Side-chain changes in a nanobody against a Bacillus UvrD/Rep helicase family protein

The target was a UvrD/Rep helicase family protein from Bacillus, possibly a single domain of it: MTRSYRSTKEIIEFANEIIKNAEIPVGLATPVFRSGEDVKVIHAENQFTEIVKTVKHLQNADVKTIAVIGRTEDECRDIYVKLTNAGLTVNVIEANQSKYEGGISVVPVYLAKGLEFDAVLLIDVDEEHYKNTKHDAKLLYVGCTRSLHDLWIFHGGEASPLIKGLK

The starting nanobody (VHH), numbered sequentially along its chain, was: QVQLQESGGGLVQAGGSLRLSCAASGSISSKNAMGWYRQAPGKQRELVAAITSKGKPFYANSVKGRFTISRDNAANTVYLQMNSLKPEDTAVYYCNVFLLYPDYSATNYWGQGTQVTVSS

A model of the two together, with the target as the first chain:
């Protein structure tokens, strides 16, 4: 049984609902008494516009570590190119890296386990990228629980079945 | 709107070279990224190479050292020089233009694709 003392109650409860809705027979993380902002789920046809606005909002709020988490390395390379073209300074997370000085990092969800960020932007959380499977539910749970304070979830098309009804 | 005209695909022997070109015309913002994606039979479309409006290139690991992306901003044209081609490079190659506007709205445009076939 795993306790989580690091993420806020809102983040843990949101992530636990993903596991419960996927009917995964494991012990859920026990929320601690640390509370924060609600999890934000953003539906926008121009997902990139909303991602950039959110990153700038978080930077203006002096958030030190921001992760943009995609499903795969190729999706992460795509968003990294676009963020760089928009003038943002972005880091790429490599498998052997365990420490961050701050700023914006792009990381595929499979490399995110064991990392922590002040804010997390999960991108492309739609029905094509996160399907109604136990594997994808576990990956999405990992992504959610990398956030310590602020969790933002984005989808441009139809929301992933793993998050439908949550908000 | 943006129109994309791709050229330079074809059949080539392993170890050979091809040069792809994609000219973009129409309503093009100065802040754009251009690039090449490919889709092999039975696979998802994947990024091959991209280049920012300021000329910073990016490459998939599978093509680093063999492919070179470049752009001519005056002609709104992106090029992909493909050297040391392998049979696994066989795919339909798609040009992409990513336009970014001052309000951070963004639009992707895709070409119709050009076939690259590398025979062993």
């Amino acid at each position: 049984m795993t306790r989580s003392y690091r993420s806020t109650k809102e983040i843990i409860e949101f992530a636990n609902e993903i596991i419960k809705n996927a009917e995964i027979p494991v012990g859920l993380a026990t929320p601690v008494f640390r509370s924060g902002e609600d999890v934000k789920v953003i539906h926008a046809e121009n997902q990139f516009t909303e991602i950039v606005k959110t990153v700038k909002h978080l930077q203006n709020a002096d958030v030190k570590t921001i992760a943009v988490i995609g499903r795969t390395e190729d999706e992460c390379r795509d968003i990294y190119v676009k963020l760089t073209n928009a003038g943002l300074t972005v880091n790429v997370i490599e498998a052997n890296q365990s420490k961050y000085e701050g700023g914006i990092s792009v990381v595929p969800v499979y490399l995110a386990k064991g990392l922590e960020f002040d804010a997390v932007l999960l991108i492309d959380v739609d029905e094509e990228h996160y399907k109604n499977t136990k594997h994808d539910a576990k990956l999405l749970y990992v992504g959610c629980t990398r956030s310590l304070h602020d969790l933002w979830i984005f989808h441009g098309g139809e929301a992933s079945p793993l998050i439908k009804g949550l908000k | 709107q943006v129109q994309l005209q791709e050229s330079g695909g074809g059949l080539v022997q392993a170890g050979g070279s091809l040069r792809l070109s994609c000219a973009a015309s129409g309503s093009i913002s100065s802040k754009n990224a251009m690039g090449w994606y490919r889709q092999a039979p039975g696979k998802q479309r994947e990024l091959v190479a991209a280049i920012t409006s300021k000329g910073k290139p990016f490459y998939a690991n599978s093509v680093k050292g063999r492919f070179t992306i470049s752009r001519d901003n005056a002609a709104n044209t992106v090029y992909l020089q493909m050297n040391s081609l392998k049979p696994e490079d066989t795919a339909v190659y798609y040009c992409n233009v990513f336009l970014l506007y001052p309000d951070y709205s963004a639009t992707n445009y895709w070409g119709q694709g050009t076939q690259v076939t590398v025979s062993s």

All structures and outcomes here came from computational prediction rather than measurement, and real binding may differ.

Trial 1 made the change A33L in the binder's CDR1, where alanine rested against target N85. The variant was predicted to bind better and became the parent sequence, the basis for further changes. Leucine kept the contact with N85 and also reached V81 and K82 on the same target helix. Binder A50 and T52 lost their packing, and S53 its backbone hydrogen bond to target N85, but fuller nonpolar coverage of the helix probably outweighed these losses.

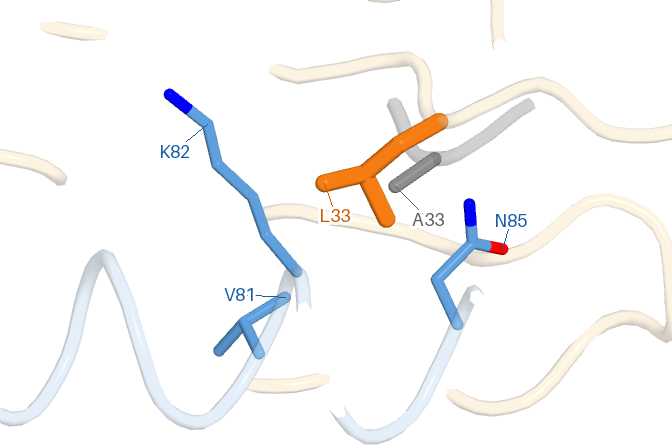
A33L, with the old side chain in gray, the new one in orange, and target V81, K82 and N85 in blue. The close-ups each come from a single predicted structure, whose polar contacts are dashed; the text counts only contacts that most of the models share.

Trial 2 combined L33T with F98I, Y104R and S105F in CDR3. In the parent sequence, L33 lay on target V81, K82 and N85, and F98 on F48 and K82. Binder Y104 touched target T49, V52 and K56, while S105 grazed N46 and T49. Predicted affinity was far lower, and the changes were dropped. The variant could not be placed reliably on the target. Shrinking two packing residues or putting arginine near target K56 may have hurt, but the effects could not be separated.

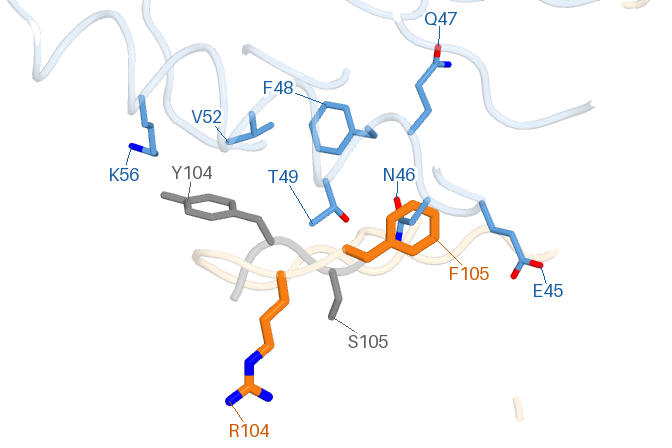
S105F and Y104R overlaid on the parent's pose, near target N46, F48, T49, V52 and K56.

Trial 3 introduced K31Q, L33I, Y104F and S105D. Binder K31 had only brushed target N85 and A86, and S105 was similarly peripheral. L33 covered target V81, K82 and N85, and Y104 hydrogen-bonded to target K56. The modelled interaction got weaker, so the parent sequence stayed. Q31 gained a hydrogen bond to the backbone of target N85 and D105 one to N46, while I33 kept leucine's partners. F104 reached target A86 but lacked the hydroxyl to bond with K56, and binder K64 came near the like-charged target R77. Either might have offset the new bonds, though no change was isolated.

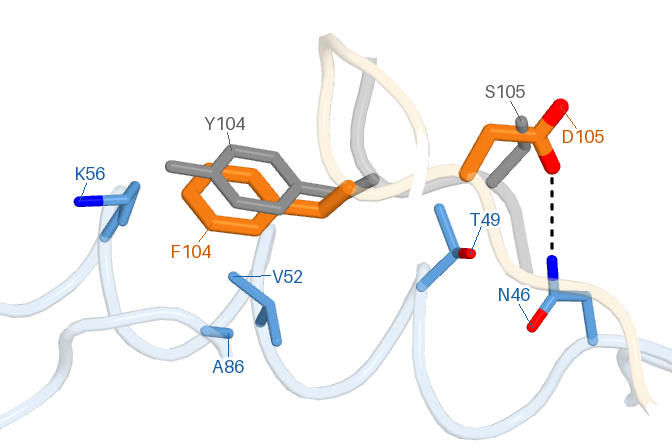
Y104F and S105D with target N46, T49, V52, K56 and A86.

Trial 4 tested Y104D alone. The tyrosine lay against target V52 and K56, hydrogen-bonding to K56 and, through its backbone, to T49. Predicted affinity was about the same, and the change was not kept. Aspartate still touched V52 and formed a salt bridge with K56, but the bond to T49 disappeared, as did the packing of binder L100 on target F48. The charge pair may have roughly repaid those losses.

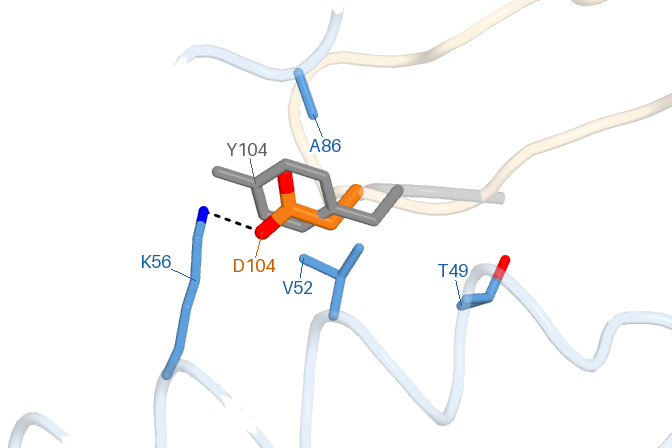
Y104D with target T49, V52, K56 and A86.

Trial 5 made F98M, replacing the ring that sat against target F48 and K82. This variant was predicted to bind far worse and was set aside. No dependable complex emerged. Methionine is hydrophobic but flexible, so the result suggested a need for a flat, rigid surface against the target's phenylalanine and the aliphatic stretch of its lysine.

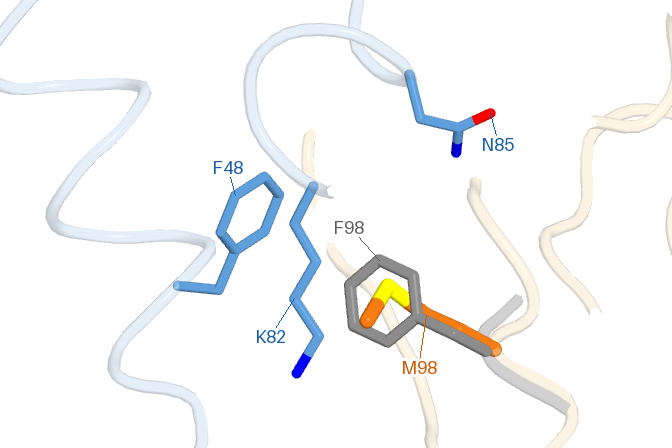
F98M overlaid on the parent's pose, beside target F48, K82 and N85.

Trial 6 replaced the same ring, the partner of target F48 and K82, through F98Q. The change was expected to reduce affinity greatly, and F98 stayed. The binder's position was again uncertain. Glutamine probably lost the aromatic packing as methionine had, while also bringing a polar amide to a largely nonpolar contact.

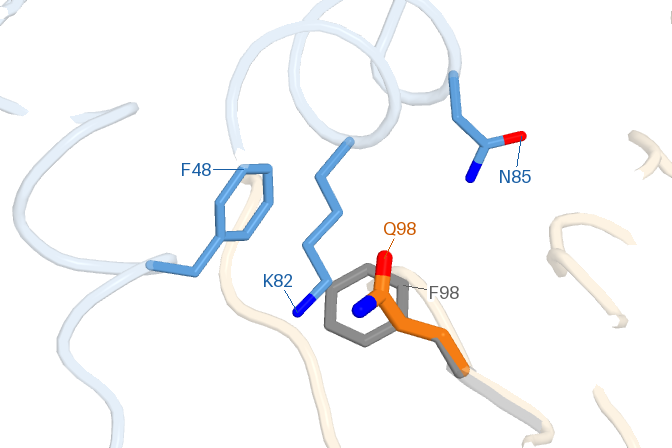
F98Q overlaid on the parent's pose, beside target F48, K82 and N85.

Trial 7 combined S53Y, Y59L, F98V and L100E. In CDR2, S53 had no consistent partner and Y59 only skimmed target R77. In CDR3, F98 met target F48 and K82, and L100 met F48 and A86. The modelled interaction got much weaker, and none of the changes was kept. Without a trustworthy structure, the likeliest explanation was loss of hydrophobic cover around target F48, although the CDR2 changes could also have contributed.

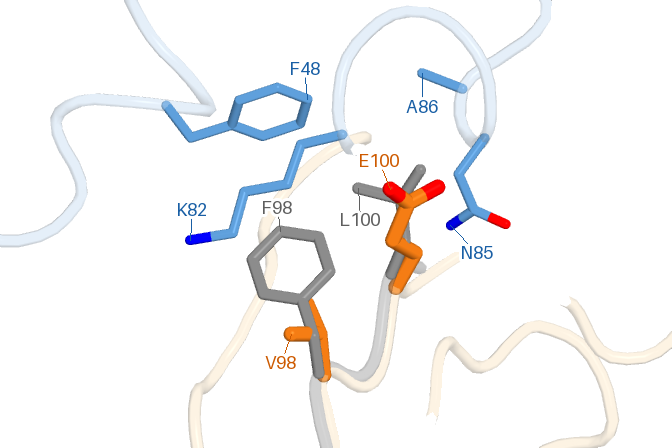
L100E and F98V overlaid on the parent's pose, with target F48, K82, N85 and A86.

Trial 8 made L33Y, where leucine fitted against target V81, K82 and N85. Predicted affinity was much lower, so leucine remained. The prediction settled on no clear binding arrangement. Since leucine had improved on alanine, this space probably suited a medium aliphatic side chain but could not take a long, rigid ring with a polar tip.

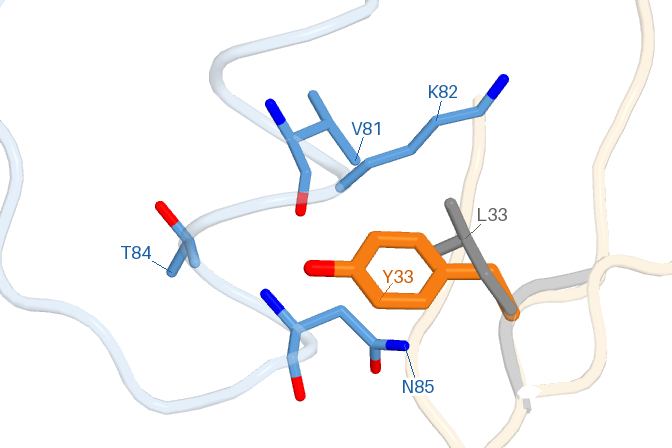
L33Y overlaid on the parent's pose, with target V81, K82, T84 and N85.

Trial 9 tested L100P, at the leucine touching target F48 and A86. The variant was predicted to bind far worse and was discarded. Its contacts could not be assigned with confidence. Proline has less reach, restricts the backbone and lacks an amide hydrogen, so it may have both removed packing and distorted CDR3.

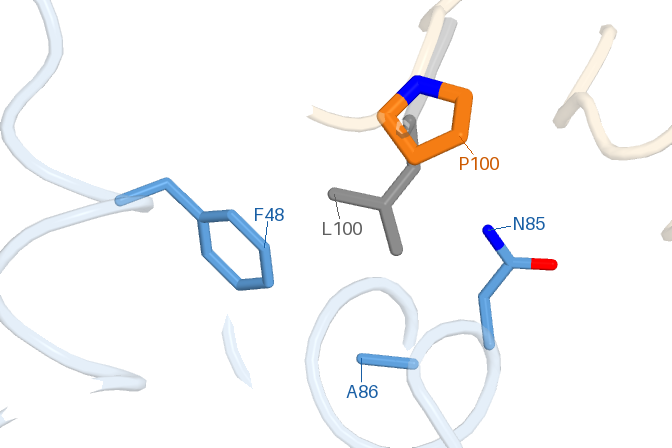
L100P overlaid on the parent's pose, near target F48, N85 and A86.

Trial 10 made N108D in CDR3, where asparagine had only marginal contact with target K82. The change was expected to enhance affinity and joined the parent sequence. Aspartate touched K82 just as lightly, so direct contacts did not explain the gain. Attraction between the new negative charge and the nearby lysine was a plausible cause.

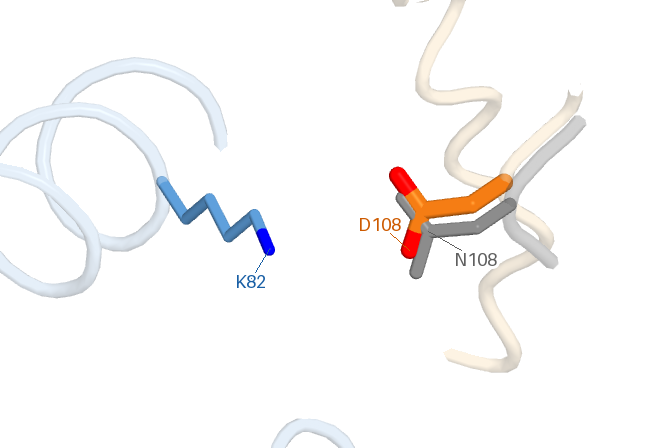
N108D beside target K82.

Trial 11 repeated Y104D, now with D108 present. The tyrosine still lay on target V52 and K56 and hydrogen-bonded to T49 and K56. The modelled interaction was about as strong as before, and the parent sequence stood. Aspartate kept the V52 contact and formed a salt bridge with K56, but lost the backbone bond to T49 and the packing on K56, apparently another even trade.

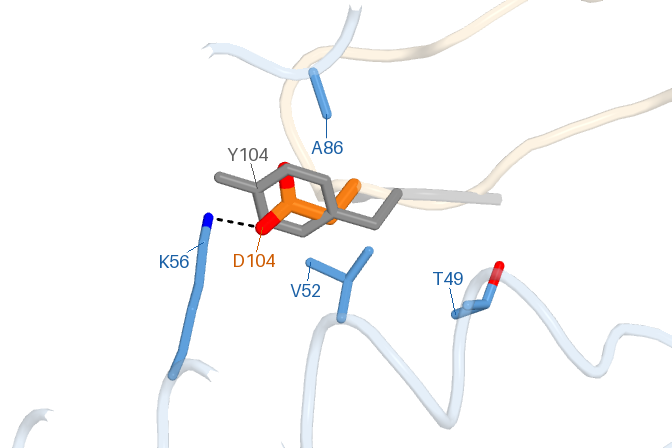
Y104D among target T49, V52, K56 and A86.

Trial 12 tested S105T, at a serine that just reached target N46 and T49. Predicted affinity was essentially unchanged, and the change was not adopted. Threonine made the same glancing contacts, suggesting that its extra methyl group found little to rest against.

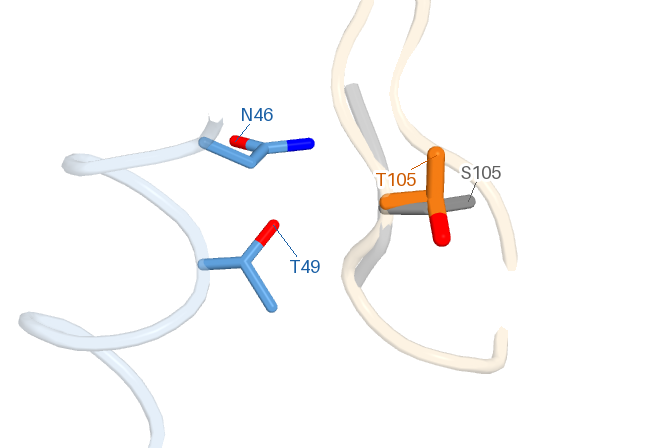
S105T with target N46 and T49.

Trial 13 made F58Y in CDR2, where the ring lay across target Y80, V81 and T84. The variant was predicted to bind about equally well, and F58 was retained. Tyrosine held on to Y80 and V81 but lost T84. Elsewhere, binder Q44 gained a hydrogen bond to the backbone of target E128, and binder Y104 reached target A86. Either ring seemed able to supply the main packing.

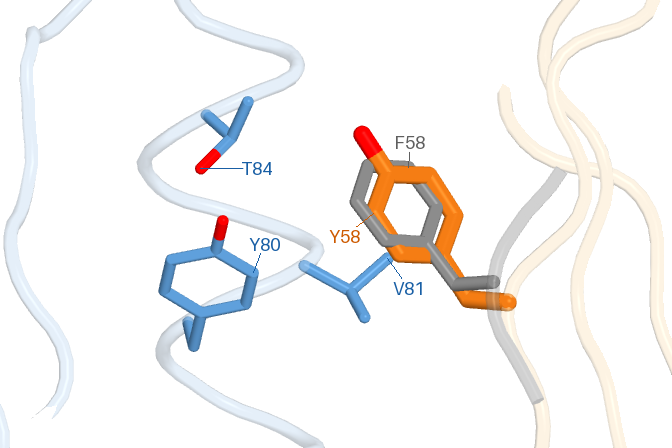
F58Y with target Y80, V81 and T84.

Trial 14 combined K31R, A50N, F58Y and L100I. Binder K31 lightly touched target N85 and A86, and A50 grazed V81. Binder F58 covered target Y80, V81 and T84, while L100 met F48 and A86. Predicted affinity was lower, and the set was dropped. R31 lay against target A86 and bonded to its backbone, I100 added target N85, and binder N32 and Q44 gained hydrogen bonds. However, N50 only skimmed target D78 and V81, Y58 lost target T84, and Y104 lost its backbone bond to target T49. These mixed shifts did not clearly explain the decline.

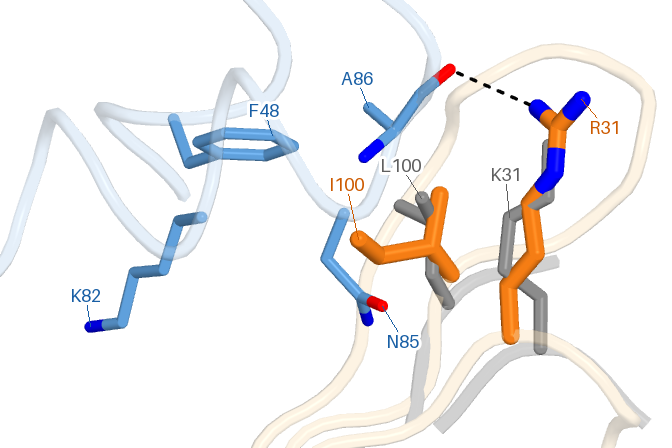
L100I and K31R with target F48, K82, N85 and A86.

Trial 15 altered CDR3 with L99N, L100Y, Y104D and S105T. L99 had no lasting target contact, and L100 rested on target F48 and A86. Binder Y104 engaged target T49, V52 and K56, while S105 brushed N46 and T49. The modelled interaction got stronger, and all four changes entered the parent sequence. Y100 kept leucine's partners, and binder A106 gained packing on target F48. D104 now formed its salt bridge with target K56 while keeping the backbone bond to T49 and touching V52 and K53. N99 and T105 made little or no contact. Y104D and S105T had each been neutral alone, so the gain probably involved L100Y, L99N or a joint effect on how the loop sat.

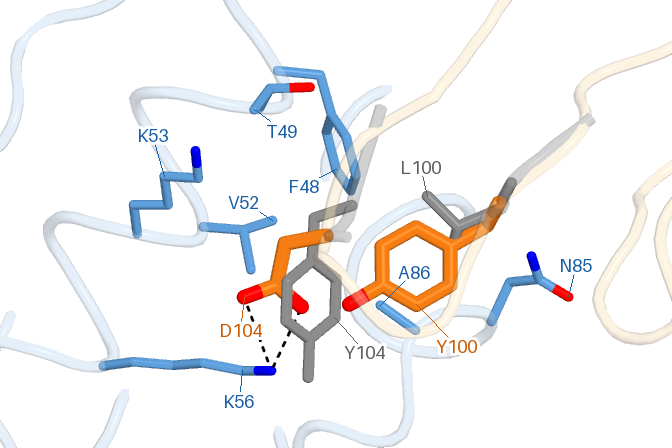
Y104D and L100Y with target F48, T49, V52, K53, K56 and A86.

Trial 16 made Y100K, replacing the ring that lay on target F48 and A86. The change was expected to reduce affinity sharply and was rejected. No reliable binding geometry was found. Lysine probably suited this nonpolar patch less than leucine or tyrosine did, and its charge may have been unwelcome on a face bearing target K56 and K82.

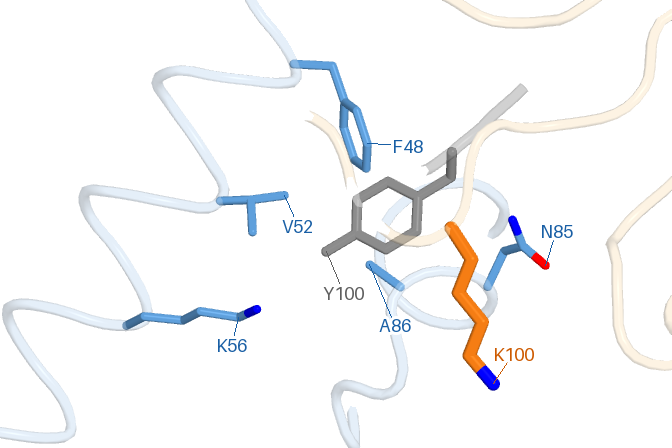
Y100K overlaid on the parent's pose, near target F48, V52, K56, N85 and A86.

The best design came from trial 15 and carried A33L, L99N, L100Y, Y104D, S105T and N108D. It was predicted to bind far better than the starting nanobody, with moderate confidence in the modelled interface.

Its sequence was: QVQLQESGGGLVQAGGSLRLSCAASGSISSKNLMGWYRQAPGKQRELVAAITSKGKPFYANSVKGRFTISRDNAANTVYLQMNSLKPEDTAVYYCNVFNYYPDDTATDYWGQGTQVTVSS

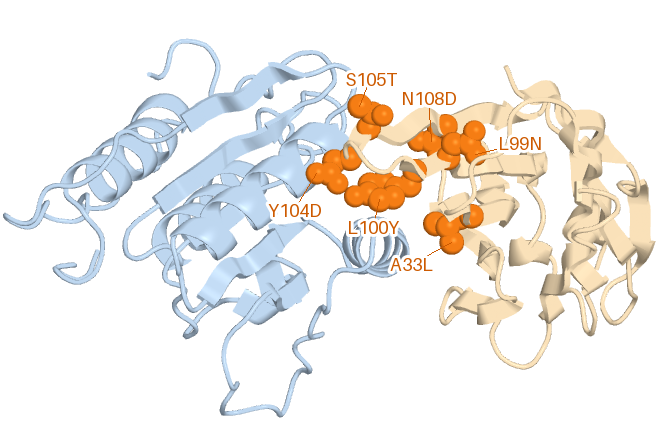
The whole final complex, with the target in pale blue, the binder in pale orange and side chains that differ from the start as orange spheres.

Overall, the predictions favored close hydrophobic packing on target F48 and the helix from Y80 to A86. On the binder, this meant leucine at 33, phenylalanine at 98, tyrosine or leucine at 100, and phenylalanine or tyrosine at 58. Framework Y37 and L47, never varied, supported the interface at target D78, R77 and V81. Around this core, the best design paired acids with target lysines, forming salt bridges from D108 to K82 and from D104 to K56, although only N108D raised predicted affinity on its own. Backbone hydrogen bonds from binder 104 and 106 tied CDR3 to target T49 and N46. The predictions argued against removing the ring at 98, placing tyrosine at 33, or putting proline or lysine at 100, and extra hydrogen bonds at the rim did not guarantee a stronger modelled interaction.